Client: The target is glutaredoxin from Actinomycetes, and the binder is a nanobody. Where do they meet?

Target sequence: MHDNDSDARVDRLTVYGASWCPDVRRSRALLDRTGIDYDYVDVEADSAAEERVRALQNGARRIPTLLWPDGSHLVEPSDDELSARLV

Starting nanobody: QVQLQESGGGLVQAGGSLRLSCAASGFTVSDYNNGWYRQAPGKEREFVAAIFVNGLTVYADSVKGRFTISRDNAKNTVYLQMNSLKPEDTAVYYCAAVLLRPGILIKYWGQGTQVTVSS

The predicted pose of the binder on its target:
Amino acid sequence: MHDNDSDARVDRLTVYGASWCPDVRRSRALLDRTGIDYDYVDVEADSAAEERVRALQNGARRIPTLLWPDGSHLVEPSDDELSARLV
Amino acid sequence: QVQLQESGGGLVQAGGSLRLSCAASGFTVSDYNNGWYRQAPGKEREFVAAIFVNGLTVYADSVKGRFTISRDNAKNTVYLQMNSLKPEDTAVYYCAAVLLRPGILIKYWGQGTQVTVSS
Repeated sequence: MHDNDSDARVDRLTVYGASWCPDVRRSRALLDRTGIDYDYVDVEADSAAEERVRALQNGARRIPTLLWPDGSHLVEPSDDELSARLV
Repeated sequence: QVQLQESGGGLVQAGGSLRLSCAASGFTVSDYNNGWYRQAPGKEREFVAAIFVNGLTVYADSVKGRFTISRDNAKNTVYLQMNSLKPEDTAVYYCAAVLLRPGILIKYWGQGTQVTVSS
């Protein structure tokens, strides 16, 4: 049984990551420059968030993982890939 | 009703310039993040340029230094100034407007305008 809409939904753009990760810091810096509101979730402090990240990636745990309110996501994007997804 | 309407496309020789316009109705363009995309025959739609609510601009590497995105809030219009055009810039150009707020993701697309750059 699966629910492909409601279980993956977030209210706004959400960044799953960990503060020690340089790629997480880079993507957050870009988002901060754009002024887009987003939530940040530390996957090392939230086991449900870690499981969500794994579910999006067939069991991998790559960070940052970004989840949009429509259920779409990006994994470890470059700044160009992230910028393209923000418009 | 909500609409994005592109204009300014056409045929131009390589090295030439065009300015595309994207006029918005039914919403205020400056409340949205705005972008331009393009799609050539047989290719996927690709990002060209963005201007965010806060004024930050971002460009695809292929157009940096040649294209400039801007916004005129009084005319509720977003522009793409395209200089030093190349045949590789030939495509249908689409504008888009995106609003991302808690509980809300709205994306509007224009209908597209053809740009053809002859060698």

Consultant: At the target's C-terminus, Val87, the helix leading into it, and a neighboring patch around Arg33 and Thr34. Every structure here, and every gain, loss or tie, is computed rather than measured. Mutations are always in the binder, and numbering runs sequentially along each chain, with no antibody scheme.

Client: Binder Phe52, in CDR2, rests against target Thr34, Ile36, Leu86 and Val87, while Arg101 grazes target Asp11. Does Phe52→Ser with Arg101→Lys weaken the interaction?

Consultant: Yes, the predicted interaction is much weaker, so the start remains the working design. No reliable pose emerges. Losing the buried ring is the likelier cause, though the mutations are not separated.

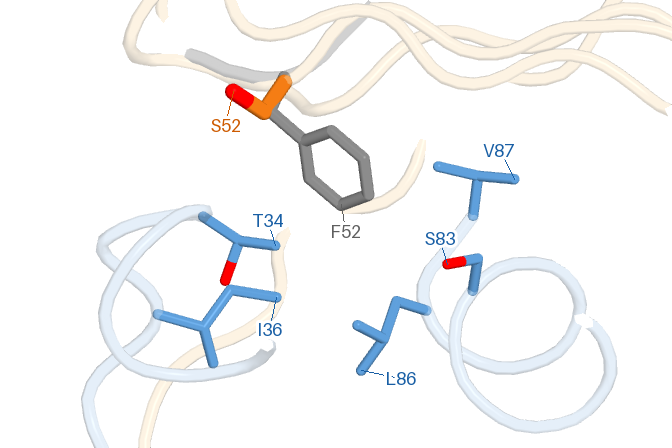
Phe52→Ser overlaid on the earlier pose, with the old side chain gray, the new one orange, and target residues including Thr34, Ile36, Leu86 and Val87 blue. In every panel, a dashed line is a polar contact in that particular model; the discussion ignores those that don't recur across predictions.

Client: In CDR3, Val98 touches target Val87, and Leu105 touches target Asp70. Good or bad for binding: Val98→Arg with Leu105→Asp?

Consultant: Good, as modelled, and this becomes the working design. Arg98 still meets target Val87, and now lies against target Arg85 and hydrogen-bonds to its backbone. Asp105 forms a salt bridge with that same arginine. These links plausibly outweigh the like charges nearby, target Arg85 for Arg98 and target Asp70 for Asp105. Binder Leu100 also shifts onto target Leu86.

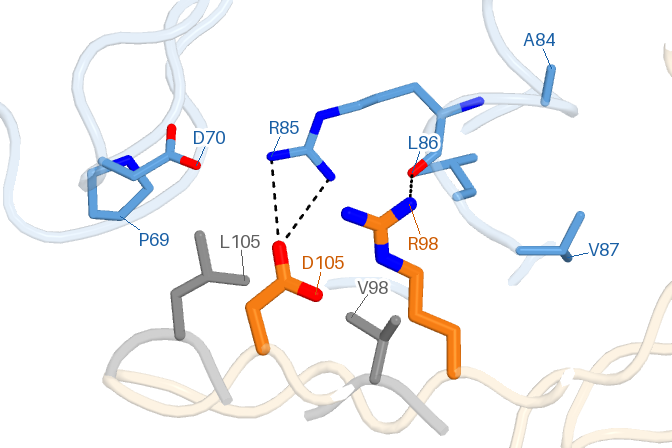
Val98→Arg and Leu105→Asp beside target Asp70, Arg85 and Val87.

Client: Binder Asn34 brushes target Val87, and Leu56 lies against target Arg33 and Thr34. Is poorer binding expected from Asn34→Pro with Leu56→Ser?

Consultant: Yes, weaker binding is predicted. Ser56 keeps target Arg33 and bonds to its backbone, but leaves target Thr34. Binder Asn33 loses its hydrogen bond to target Leu86. Either reduced nonpolar contact or proline distorting CDR1 could be responsible.

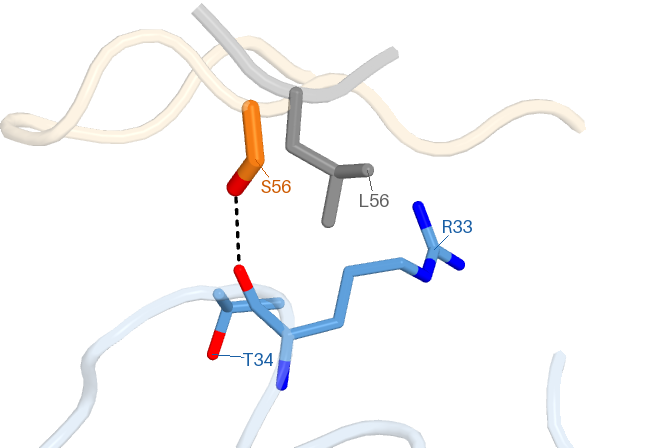
Leu56→Ser beside target Arg33 and Thr34.

Client: Binder Thr57 skims target Arg33, and Asp105 pairs with target Arg85. If we swap in Thr57→Gln and Asp105→Trp, does the binder hold on any differently?

Consultant: Yes, it is predicted to lose hold. Trp105 settles against target Trp68 and Pro69, but the salt bridge goes, as does binder Arg98's hydrogen bond. The new packing apparently cannot replace those links.

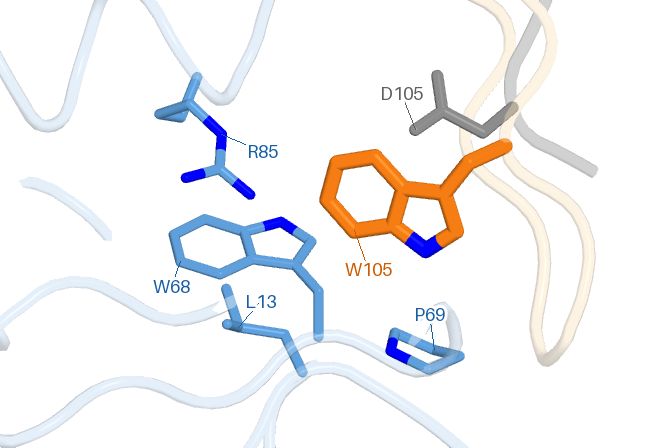
Asp105→Trp beside target Trp68, Pro69 and Arg85.

Client: Binder Phe52 covers its largely nonpolar patch, and Asn54 hydrogen-bonds to the backbone of target Arg33 and Thr34. Does Phe52→Leu with Asn54→His weaken the interaction?

Consultant: Yes, severely in the prediction, with no dependable pose. Leucine may underfill the patch, and histidine may miss the backbone bonds.

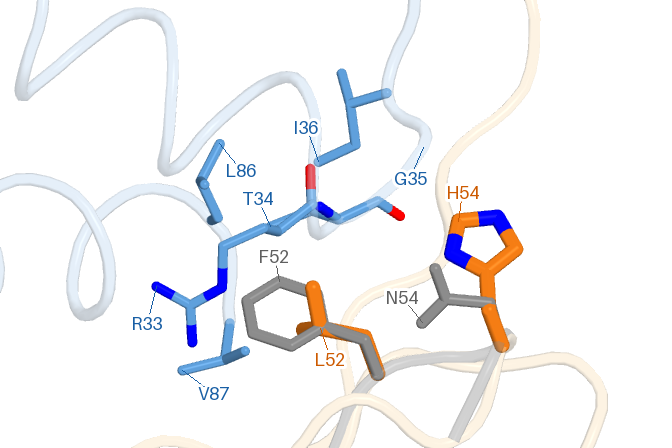
Phe52→Leu and Asn54→His overlaid on the earlier pose, near target Arg33, Thr34, Ile36 and Leu86.

Client: Binder Leu56 leans on target Arg33 and Thr34, while Thr57 scarcely reaches that arginine. Good or bad for binding: Leu56→Asp with Thr57→Gln?

Consultant: Very bad, by computation, and the binder has no convincing placement. Despite the nearby positive charge, position 56 may need a nonpolar side chain, although Gln57 could contribute.

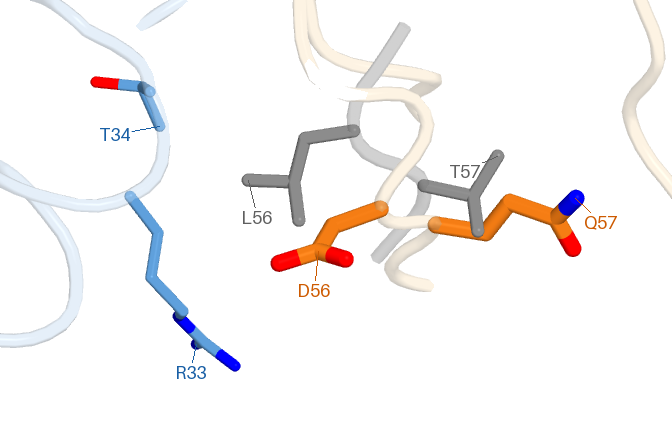
Leu56→Asp and Thr57→Gln beside target Arg33 and Thr34.

Client: Binder Val58 lightly touches target Leu30, Arg33 and Ser83, and Arg98 engages target Arg85 and Val87. Is Val58→Phe with Arg98→Gln expected to bind less well than the working design?

Consultant: Yes, far weaker binding is predicted. Without a trustworthy pose, crowding by the ring and loss of arginine's reach are only possibilities.

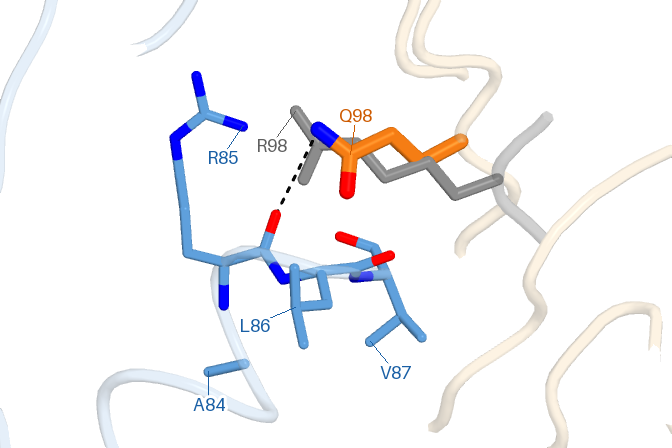
Arg98→Gln beside target Ala84 through Val87.

Client: Binder Asn54 bonds to the backbone of target Arg33 and Thr34, with Thr57 at the margin. If we swap in Asn54→Trp and Thr57→Asp, does the hold change?

Consultant: Yes, the predicted hold drops sharply, leaving no clear pose. Tryptophan is probably too bulky to replace a small amide against the backbone, though aspartate may share the blame.

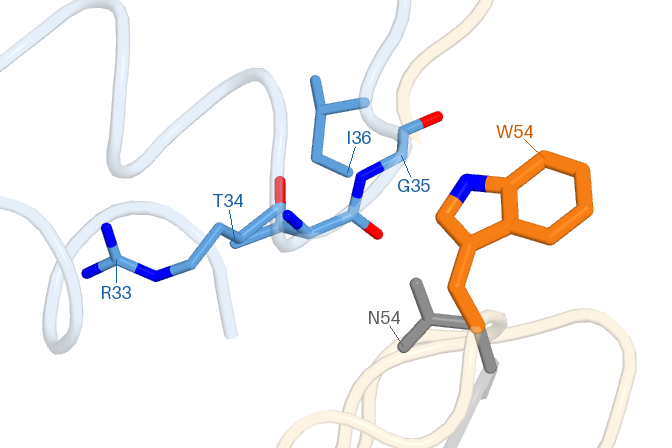
Asn54→Trp beside target Arg33 through Ile36.

Client: Binder Asn34 just reaches target Val87, and Val58 grazes target Leu30, Arg33 and Ser83. Does Asn34→Gly with Val58→Ala raise, lower or preserve binding?

Consultant: It greatly lowers predicted binding, and the pose becomes uncertain. Such light contacts do not explain this. Both side chains may help support the nanobody's own shape.

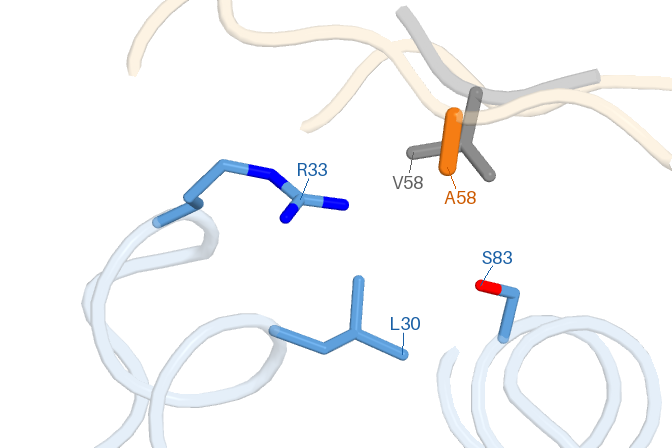
Val58→Ala beside target Leu30, Arg33 and Ser83.

Client: Binder Asn34 brushes target Val87, while Lys107 presses against that valine and bonds to its backbone. Does Asn34→Leu with Lys107→Ala weaken the interaction?

Consultant: No, the modelled interaction is essentially unaffected, and the working design stays. Leu34 remains marginal and Ala107 makes no lasting contact, suggesting that the lysine's bond is dispensable.

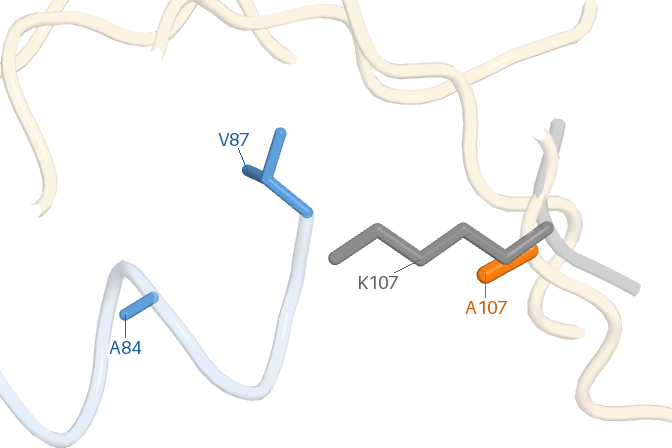
Lys107→Ala beside target Ala84 and Val87.

Client: Binder Leu56 contacts target Arg33 and Thr34, whereas Ile104 has no consistent partner. Good or bad for binding: Leu56→Val with Ile104→Lys?

Consultant: Very good, in the prediction, and this becomes the working design. Val56 keeps only target Arg33, Lys104 makes no stable contact, and binder Asn54 loses its bond to target Thr34. The contacts do not explain the gain, and neither mutation can take sole credit.

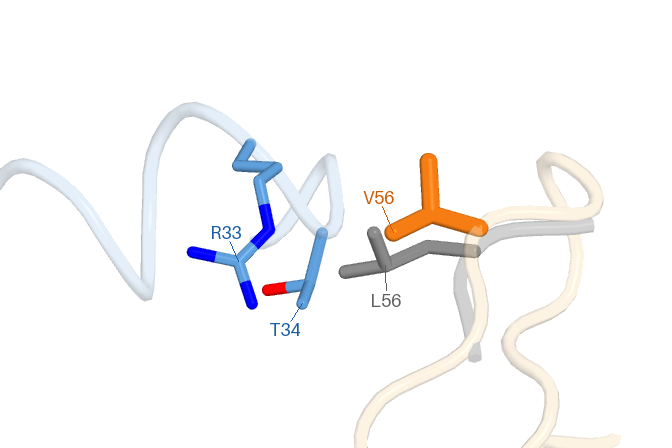
Leu56→Val beside target Arg33 and Thr34.

Client: Binder Phe52 spans target Thr34, Ile36, Leu86 and Val87, and Val58 skirts target Arg33 and its surroundings. Would poorer binding be expected from Phe52→Tyr with Val58→Ile?

Consultant: Yes, much weaker binding is predicted. Tyr52 bonds to the backbone of target Ser83 but gives up target Ile36 and Val87. Ile58 meets target Arg33, and binder Asp105 loses its salt bridge. Accommodating the hydroxyl or the extra bulk may shift the interface.

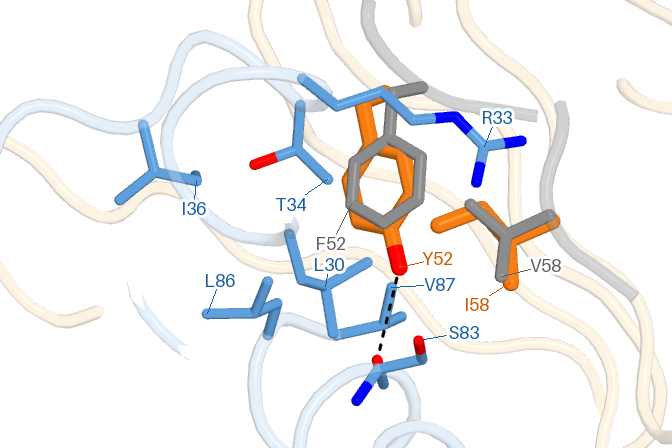
Phe52→Tyr and Val58→Ile beside target Arg33, Ile36, Ser83 and Val87.

Client: Binder Phe52 fills that same patch, and Thr57 skims target Arg33. If we swap in Phe52→Leu and Thr57→Arg, does the binder hold on differently?

Consultant: Yes, it is expected to lose much of its hold. Leu52 retains target Thr34 and Leu86 but misses Ile36 and Val87, while Arg57 finds no steady partner. Leucine seems too small to span the patch.

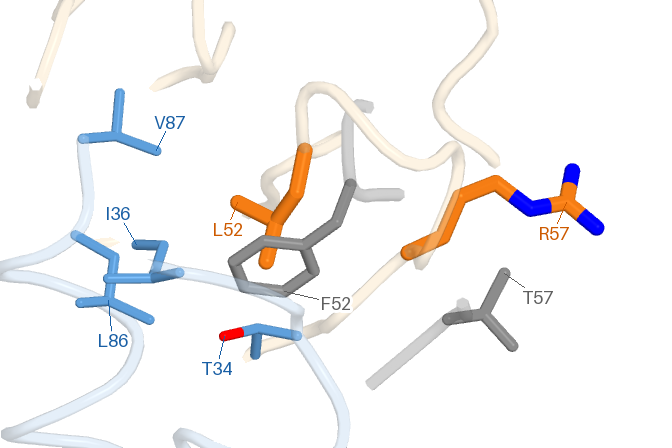
Phe52→Leu and Thr57→Arg with target Thr34, Ile36, Leu86 and Val87.

Client: Beside binder Phe52's patch, Asn54 now bonds to target Arg33's backbone and rests on target Thr34. Does Phe52→Trp with Asn54→Tyr raise, lower or preserve binding?

Consultant: It lowers computed binding steeply, with no credible pose. Two larger side chains may overcrowd this corner.

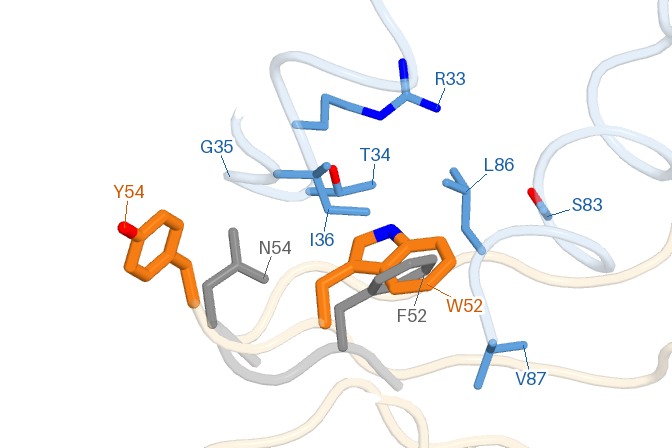
Phe52→Trp and Asn54→Tyr beside target Arg33, Thr34, Ile36 and Leu86.

Client: Binder Asn33 and Asn54 bond to the target backbone at Leu86 and Arg33, respectively. Does Asn33→Phe with Asn54→Leu weaken the interaction?

Consultant: Yes, a large loss is predicted, and the placement is unresolved. Neither new side chain can form those hydrogen bonds, which is a likely reason.

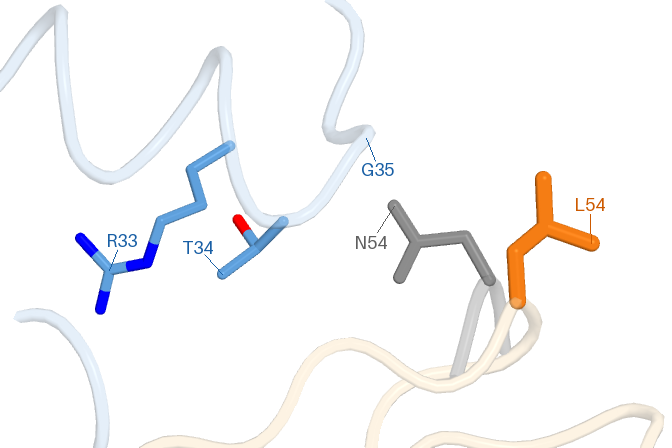
Asn54→Leu overlaid on the earlier pose, near target Arg33, Thr34 and Gly35.

Client: Binder Thr57 grazes target Arg33, and Lys107 touches and bonds to target Val87. Good or bad for binding: Thr57→Pro with Lys107→Leu?

Consultant: Neither, as modelled, so the working design stays. Pro57 has no persistent contact, and Leu107 only brushes target Val87. Neither original side chain appears essential.

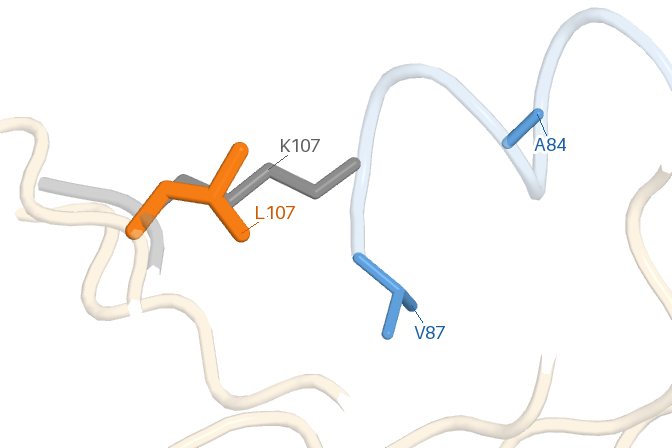
Lys107→Leu beside target Ala84 and Val87.

Client: Which design ranks highest overall?

Consultant: The one carrying Val98→Arg, Leu105→Asp, Leu56→Val and Ile104→Lys. Its predicted binding is far better than the start's, with moderate confidence in the interface.

Its sequence: QVQLQESGGGLVQAGGSLRLSCAASGFTVSDYNNGWYRQAPGKEREFVAAIFVNGVTVYADSVKGRFTISRDNAKNTVYLQMNSLKPEDTAVYYCAARLLRPGKDIKYWGQGTQVTVSS

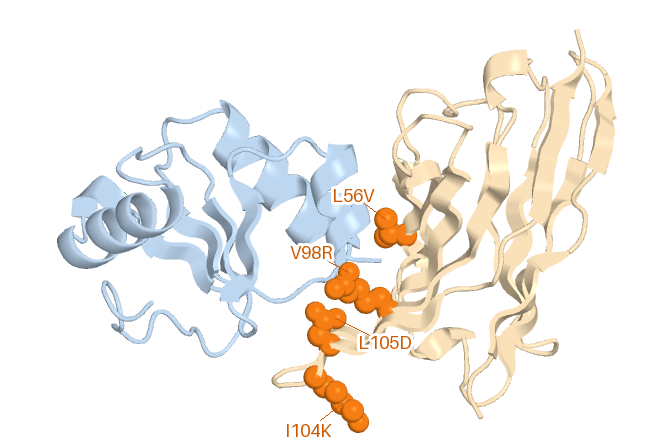
The whole final complex, with the target pale blue, the binder pale orange and side chains that differ from the start as orange spheres.

Client: What does this target want from a binder?

Consultant: The predictions favor enclosing the target's C-terminus. Binder Phe52 spans target Thr34, Ile36, Leu86 and Val87, with support around the terminal helix from the unvaried binder residues Tyr37, Phe47 and Ala50. They favor small amides at binder positions 33 and 54 to bond with the target backbone, and Arg98 with Asp105 to engage target Arg85. Compact, nonpolar Val56 is favored together with Lys104, while position 107 tolerates alanine or leucine.

They disfavor smaller, larger or more polar replacements for binder Phe52, bulk at 54, polar residues at 56, resizing Val58, and glycine or proline at 34. Because the mutations all come in pairs, each preference for a single position remains an inference.